Q: What chemical problem does this site pose?

A: The target, an ASCH domain-containing protein from Lewinellaceae, mixes exposed hydrophobic side chains with charges of both signs. An antibody Fv must cover the greasy patches without burying charges unpaired. All structures and binding effects here are computational predictions, not measurements.

Q: The target sequence is: MSKAASILPIPVKRESFDAILAGTKKEEYRAFSPFWISRLATVNDQGEIESLREYDIVRFRHGSSSNSRIMDVEFKKIVIEEYTDEPEDSEERYGFAIILGEVLQTENV

The starting Fv is: VH: EVQLVESGGGLVQPGRSLKLSCLASGSTFSDSQMKWIRQAPGKGLEWVASIQEDADGKYYADTVKGRFTISRDNARNTLYLQMTSLRSEDTALYYCAALFEDEDGEWKEFWGPGTVVTVSS VL: EIVLTQSPTTMAASPGEKVTLNCLASSSVFYVTWYQQKSGASPKLWIYGASKLASGVPNRFSGSGSGTSYSLAISSMEAEDVATYYCLHTDMSQRETFGAGTKLELK

A model of the two together, with the target as the first chain:
């Protein structure tokens, strides 16, 4: 029995969608925010990040919901990046990078 | 433009139940994180519960955990709050809110006008 | 867990004055979110992220702070800025805490 593929849905700008589709952009970034922490990491009872989540597919969407372009891309991994140019207590000190593989399928492209 | 309309509020006795609804229009409901926030008369805002887009993540304030259940029906663009074991301190105007990141990376948040719940003997 | 203390509780300002509203967290947080609520209306998202203004918020507003101390500033008070302002923190476990609010009035 195979389990259903886990999908990480991500809205993107036209430029980012096109670059990922063309294979020239291999990483997508998101802020180190509670919203993304809940979707990209697991958190222990002390409020600390324990691990980074794993997915099978990153599903990119561009455009309005009725006519969105959709692209499923192989998920490779999530990493937390530290930006040492930012102050240590700044929310901009950290960010998520989502590492991408091959484009798997498209819809309305 | 997103529009949210809450309903289901009313006057109830302590210990009773109510189910609130929030109907969304003008947006992709299934892409939004949804929340219930309440405001007692003359008081500040209090977060009640949140639910992720796919309904797998549900989060509750300690004051309501075990008594309230948040849920959503993405096919009907409707958010729910099932309230049980109501107490007088649950008396408030209950808002629903929708939060999503648009394709430009900007966060959008829309609130309804709220529905009044009064818990009184 | 996190308590947000807003000060002052009530503030009055004349048109053109600079206004600063404070939000103190009981322990260090990455940022707070700000909401504006006018009398009789639903709250609106006002400032989010590090210091980003929500859509439609006038440029006279700004947000700043780090660690435990955060503020919302208005460079020049206008009558339409009369409202109650709330700060909000969302922790990594998705629990949300509002401050008690600062009521800003026109002097």
């Amino acid at each position: 029995m195979s389990k259903a593929a886990s999908i990480l849905p991500i809205p993107v700008k036209r430029e980012s969608f096109d670059a990922i589709l063309a294979g020239t952009k291999k990483e997508e970034y998101r802020a180190f925010s509670p919203f993304w922490i809940s979707r990209l990491a697991t958190v222990n009872d002390q409020g600390e990040i324990e691990s980074l989540r794993e997915y099978d597919i990153v599903r990119f969407r561009h455009g309005s919901s009725s006519n969105s372009r959709i692209m499923d891309v192989e998920f490779k991994k999530i990493v937390i990046e530290e930006y040492t140019d930012e102050p240590e207590d700044s929310e901009e000190r950290y960010g998520f990078a989502i590492i991408l593989g091959e484009v798997l399928q498209t819809e309305n492209v | 433009e997103v529009q949210l309309v809450e309903s289901g509020g009313g006057l109830v006795q302590p210990g009773r139940s109510l189910k609130l609804s929030c109907l969304a229009s003008g947006s992709t409901f299934s892409d939004s994180q949804m929340k219930w926030i309440r405001q007692a008369p003359g008081k500040g805002l209090e977060w009640v519960a949140s639910i992720q887009e796919d309904a797998d993540g549900k989060y509750y304030a300690d004051t309501v955990k075990g008594r309230f259940t948040i849920s959503r029906d993405n096919a009907r663009n409707t958010l729910y709050l099932q309230m049980t074991s109501l107490r007088s301190e649950d008396t408030a105007l209950y808002y629903c809110a929708a939060l999503f990141e648009d394709e430009d990376g900007e966060w959008k948040e829309f609130w309804g006008p709220g529905t009044v719940v009064t818990v009184s003997s | 867990e996190i308590v947000l203390t807003q000060s002052p509780t009530t503030m009055a300002a004349s048109p053109g004055e600079k206004v600063t509203l404070n939000c103190l967290a009981s322990s260090s947080v990455f940022y707070v979110t700000w909401y504006q609520q006018k009398s009789g209306a639903s709250p609106k998202l006002w400032i989010y992220g590090a210091s980003k203004l929500a859509s439609g918020v006038p440029n006279r507003f700004s947000g700043s702070g780090s660690g435990t101390s955060y503020s919302l500033a208005i460079s020049s008070m206008e009558a339409e800025d009369v409202a109650t302002y709330y700060c909000l923190h969302t922790d990594m476990s998705q629990r949300e805490t509002f401050g008690a609010g600062t009521k800003l009035e026109l002097k």

How are residues named?

A: Numbering is sequential along each chain. Binder residues are marked heavy-chain or light-chain; unmarked ones are the target's.

Q: Light-chain F30N+A50S replaces residues that pack on E91, the phenylalanine also touching F32. Which direction does predicted binding move?

A: Downward. No reliable pose emerges, so contacts cannot explain the drop. The starting Fv remains the working design.

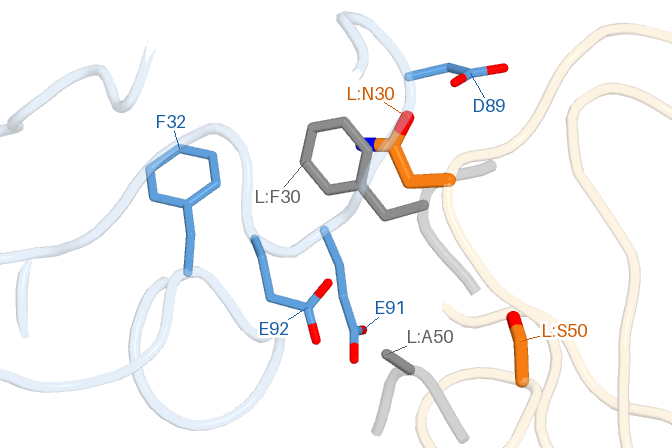
Light-chain F30N+A50S with F32 and E91, showing old side chains in gray, new in orange and target residues in blue. Here and below, any dashes link polar atoms that lie close in one sampled model; a bond that most other predictions lack is treated as absent in the text.

Q: In heavy-chain D31E+Q33T, the aspartate pairs with R61 and the glutamine packs on F35. What's the predicted outcome?

A: A large improvement, and both mutations enter the working design. Glutamate keeps the salt bridge, while threonine hydrogen-bonds to R39. Engaging both arginines may outweigh the loss of heavy-chain E101's salt bridge to R30, though neither mutation is isolated.

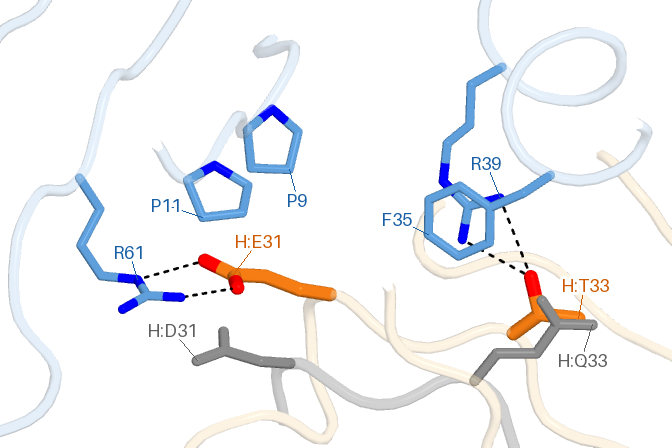
Heavy-chain D31E+Q33T with F35, R39 and R61.

Q: Heavy-chain T33S+Q52S changes that R39 partner and a glutamine that packs on S38 and bonds to its backbone. Is modelled binding worse or better?

A: Much worse. The first serine still bonds to R39, but the second makes no lasting contact. Losing threonine's methyl group, glutamine's reach or both may loosen this patch.

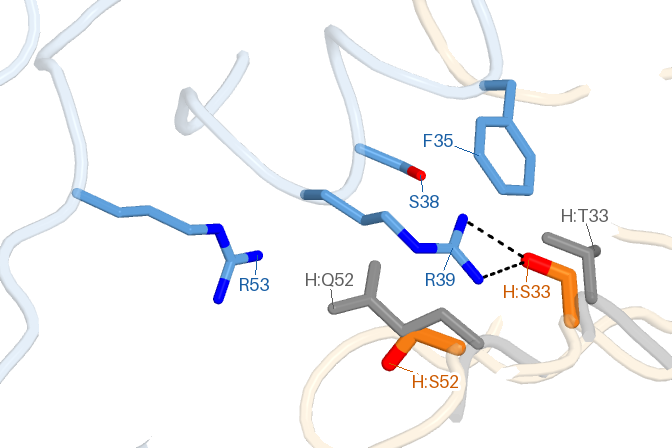
Heavy-chain T33S+Q52S with S38 and R39.

Q: Heavy-chain D54S + light-chain S93G alters an aspartate without stable contacts and a serine grazing V43, N44 and G47. Is this candidate predicted to outperform the working design?

A: No, it underperforms. The heavy-chain position stays unengaged, the glycine brushes P34 and S38, and light-chain Q94 loses hold of both. Glycine may make the loop too flexible.

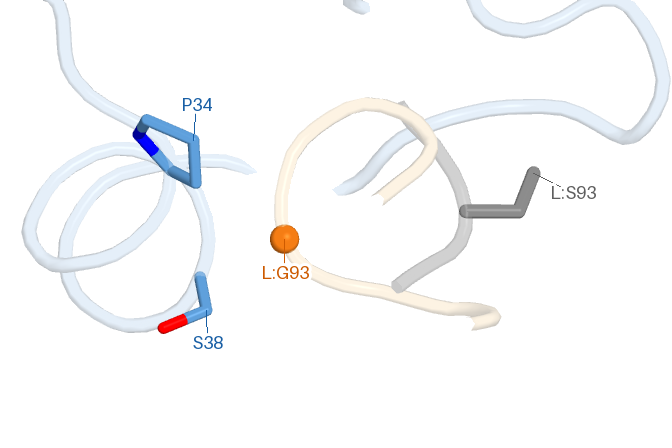
Light-chain S93G with P34 and S38, the old binder laid onto the new pose.

Q: In heavy-chain E103Y + light-chain M92S, the glutamate lies on P11 and V12, the methionine on F32, I37, G47 and I49. Is affinity expected to increase?

A: No, a large decrease is expected. Tyrosine keeps only V12. Serine touches I37 and bonds to the G47 backbone, but loses F32 and I49. It probably underfills this hydrophobic patch, although tyrosine may share the blame.

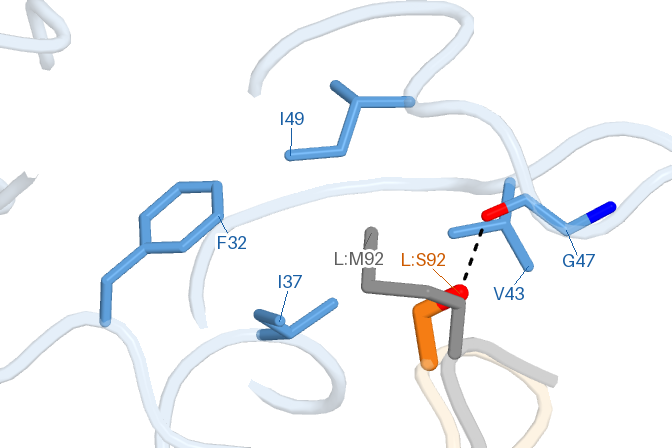
Light-chain M92S with F32, I37, G47 and I49.

Q: Heavy-chain D54N+D102G removes the unengaged aspartate and another skimming P11. Tell me what that does to predicted affinity.

A: It leaves it about unchanged. Asparagine finds no partner and glycine still skims P11, so neither charge seems important. The working design stays.

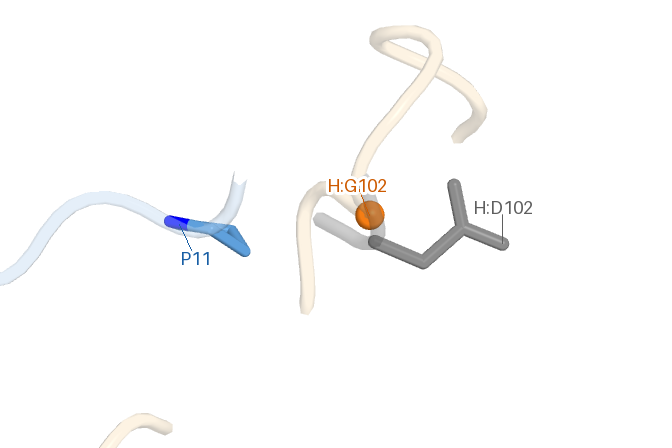
Heavy-chain D102G with P11.

Q: Heavy-chain E31M replaces the glutamate paired with R61. Which way does modelled binding go?

A: Downward. Methionine packs on P9, I10, P11 and R61 but cannot form a salt bridge. Charge pairing apparently matters more here than added hydrophobic contact.

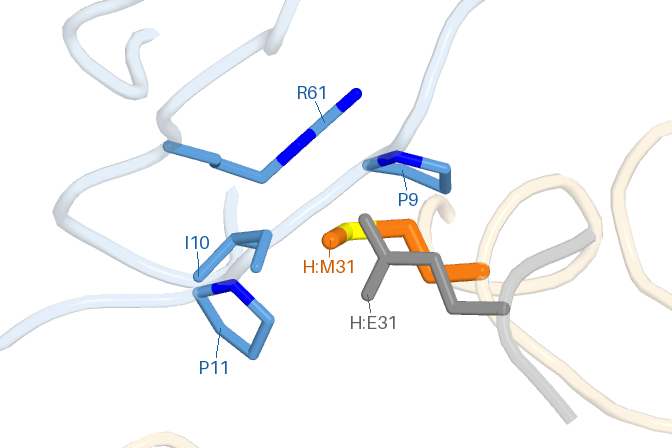
Heavy-chain E31M with P9, I10, P11 and R61.

Q: Heavy-chain W107L shrinks a tryptophan that only brushes S33 and F35. What's the computed outcome?

A: An improvement, which is carried forward. Leucine makes no consistent target contact in this model, but light-chain F30 gains P34 and I37. Removing bulk may let neighbouring loops settle, though other contacts disappear too.

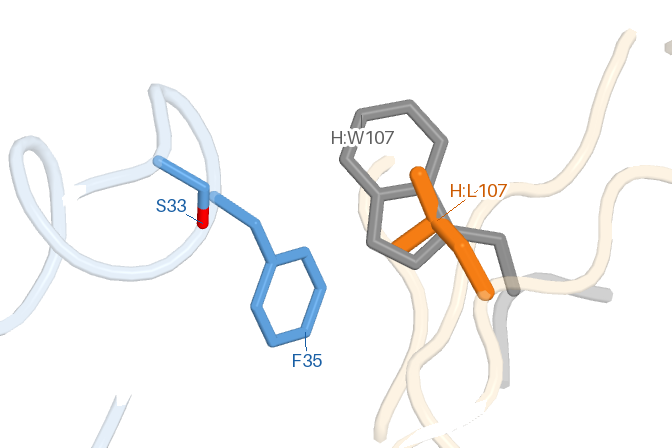
Heavy-chain W107L with S33 and F35.

Q: Heavy-chain S27G + light-chain K52R changes a serine grazing S65 and a lysine grazing E91 and E92. Is predicted binding worse or better?

A: Neither. Both replacements lack persistent contacts, so these positions look peripheral. Neither is kept.

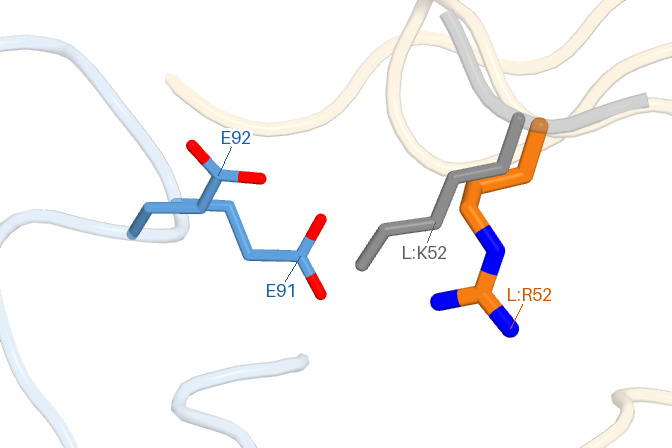
Light-chain K52R with E91 and E92.

Q: In heavy-chain E53F+D56R, the glutamate forms a salt bridge with R39 and the aspartate has no regular partner. Should this candidate outperform the working design?

A: Yes, it is predicted to, and both mutations are kept. Phenylalanine packs on L8, P9, R39 and Y55. Arginine lies against Y55 and bonds to the E54 backbone. The broader coverage plausibly offsets the lost salt bridge and the like charge of nearby R53, but the credit cannot be divided.

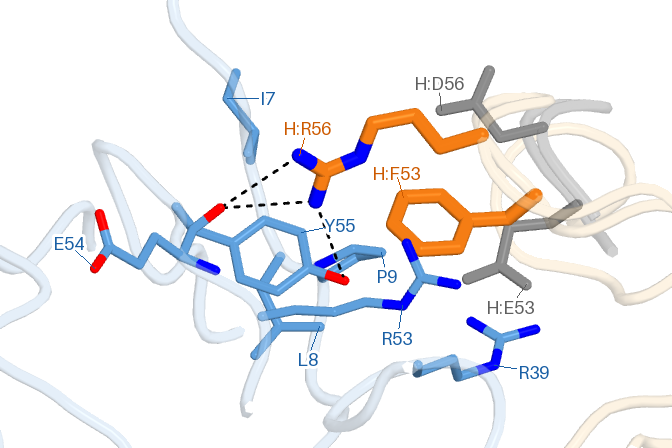
Heavy-chain E53F+D56R with L8, P9, R39, R53, E54 and Y55.

Q: Heavy-chain S32A+E103A trims a serine brushing R39 and the glutamate on P11 and V12. Is higher affinity expected?

A: No change is expected. The alanines preserve those contacts, and heavy-chain D104 gains a salt bridge to K13 without evident benefit. The working design stands.

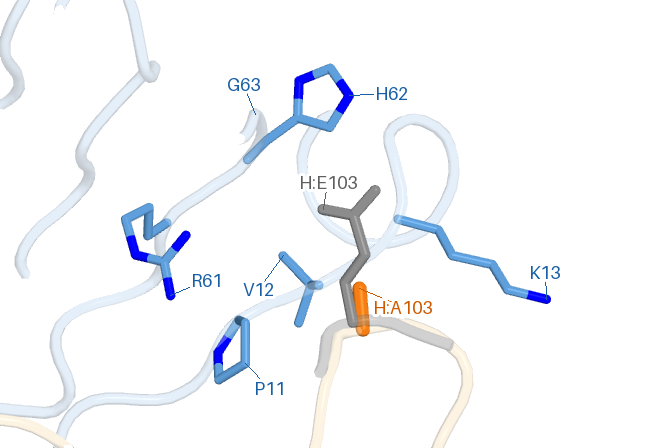
Heavy-chain E103A with P11, V12 and K13.

Q: Heavy-chain T28G+Q52S changes an unengaged threonine and the glutamine now bonding to S38 and packing on S38 and R39. Tell me the predicted effect on affinity.

A: Essentially none, so neither is adopted. Glycine stays unengaged and serine merely grazes S38. The earlier drop with heavy-chain T33S+Q52S may therefore reflect the threonine's loss, or the rebuilt loop may now compensate for the glutamine's.

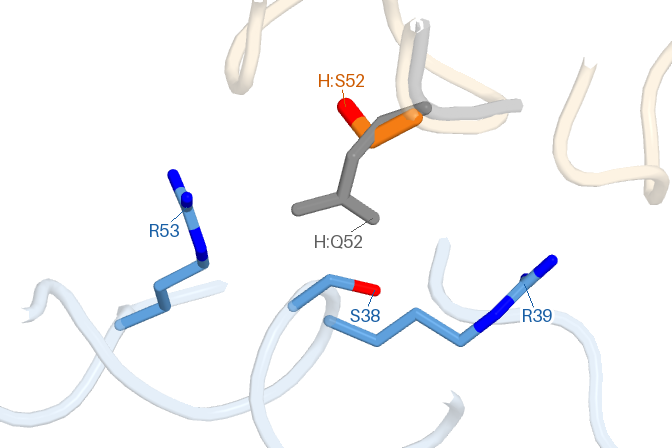
Heavy-chain Q52S with S38 and R39.

Q: Heavy-chain F100I + light-chain G49N replaces a phenylalanine lightly touching P11, F35 and R61, and a glycine grazing E91. Where does predicted binding move?

A: Nowhere, and the working design stays. Isoleucine only brushes F35, while asparagine hydrogen-bonds to E91. That bond may simply replace one to water.

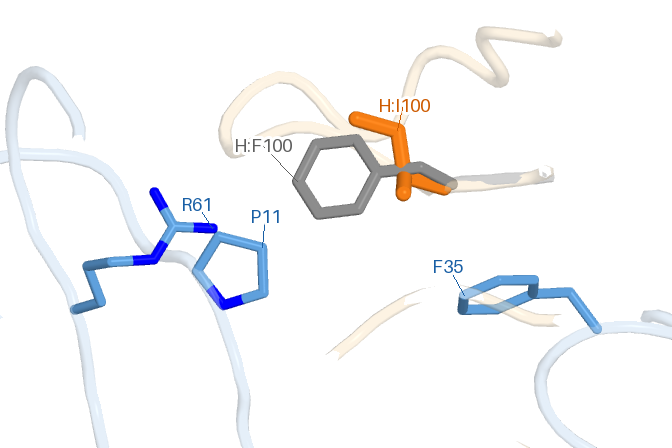
Heavy-chain F100I with P11, F35 and R61.

Q: Heavy-chain F100L+E103A changes that same phenylalanine and the glutamate on P11 and V12. What's the modelled outcome?

A: No meaningful shift, so nothing is retained. Leucine skims F35, and alanine packs on P11, V12 and K13. The aromatic ring seems dispensable.

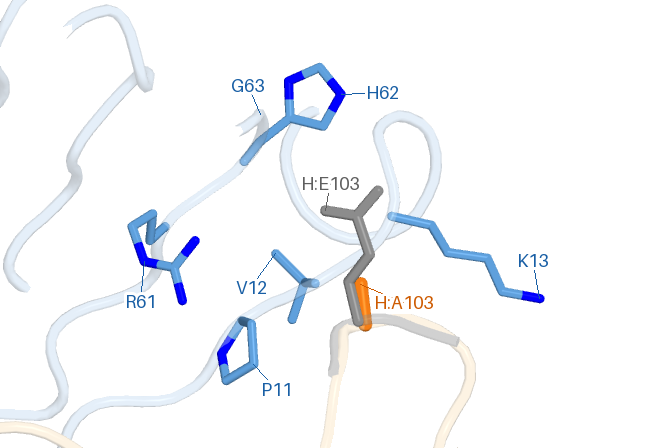
Heavy-chain E103A with P11, V12 and K13.

Q: With heavy-chain E103A alone, shortening the residue on P11 and V12, is predicted binding worse or better?

A: Neither, and glutamate stays. Alanine keeps both contacts, suggesting they need little side chain. This does not establish that the bulky tyrosine was harmless.

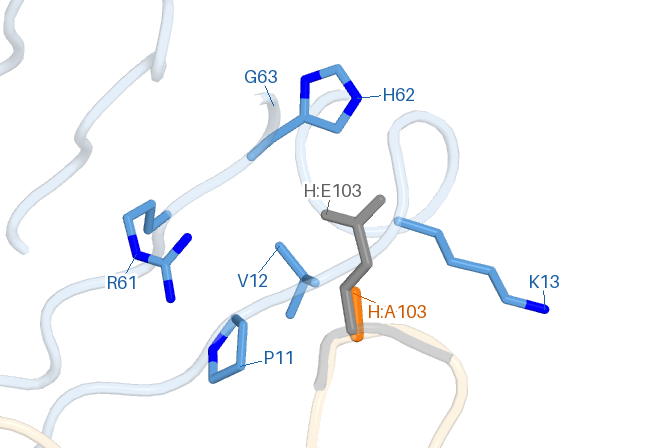
Heavy-chain E103A with P11 and V12.

Q: Heavy-chain G57P replaces a glycine with no lasting contact. Does it beat the working design in the predictions?

A: No, it is on par and is not kept. Proline packs on R53, heavy-chain Q52 switches its hydrogen bond from S38 to R39, and heavy-chain R56 loses its bond to E54. Gains and losses may cancel.

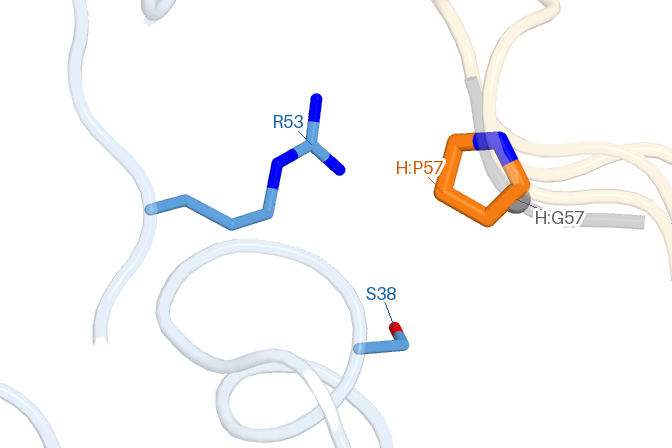
Heavy-chain G57P with S38 and R53.

Q: Light-chain Y31M replaces a tyrosine resting on P34 and E91. Is affinity expected to rise?

A: No change is expected, so tyrosine remains. Methionine keeps only E91, suggesting that this position's contact with P34 adds little.

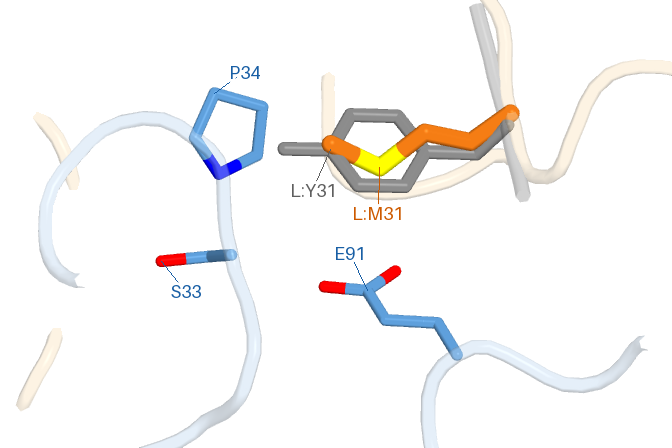
Light-chain Y31M with P34 and E91.

Q: Which design is best overall?

A: The one carrying heavy-chain D31E+Q33T+E53F+D56R+W107L, with the light chain unchanged. It has a confidently modelled interface and is predicted to bind far better than the start.

Its sequence is: VH: EVQLVESGGGLVQPGRSLKLSCLASGSTFSESTMKWIRQAPGKGLEWVASIQFDARGKYYADTVKGRFTISRDNARNTLYLQMTSLRSEDTALYYCAALFEDEDGELKEFWGPGTVVTVSS VL: EIVLTQSPTTMAASPGEKVTLNCLASSSVFYVTWYQQKSGASPKLWIYGASKLASGVPNRFSGSGSGTSYSLAISSMEAEDVATYYCLHTDMSQRETFGAGTKLELK

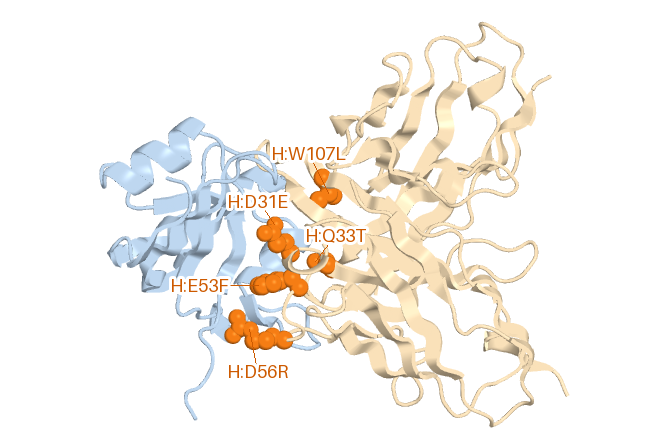
The whole final complex, with the target pale blue, the binder pale orange and side chains that differ from the start as orange spheres.

Q: What does this target want from a binder?

A: The predictions favor an acid facing R61, as heavy-chain E31 provides, and a small hydrogen-bonding partner for R39, as heavy-chain T33 does. They favor heavy-chain F53 and R56 together, an aromatic ring and a long polar side chain covering L8, P9 and Y55. At heavy-chain position 107, beside F35, leucine is preferred to tryptophan, while heavy-chain positions 100 and 103 tolerate smaller side chains.

On the evidence of paired mutations, they also favor keeping light-chain F30 over F32 and E91, hydrophobic light-chain M92 against I37 and I49, and light-chain S93 in that same loop. They disfavor swapping those hydrophobic side chains for small polar ones, putting glycine in that serine's place, or trading the R61 salt bridge for packing alone.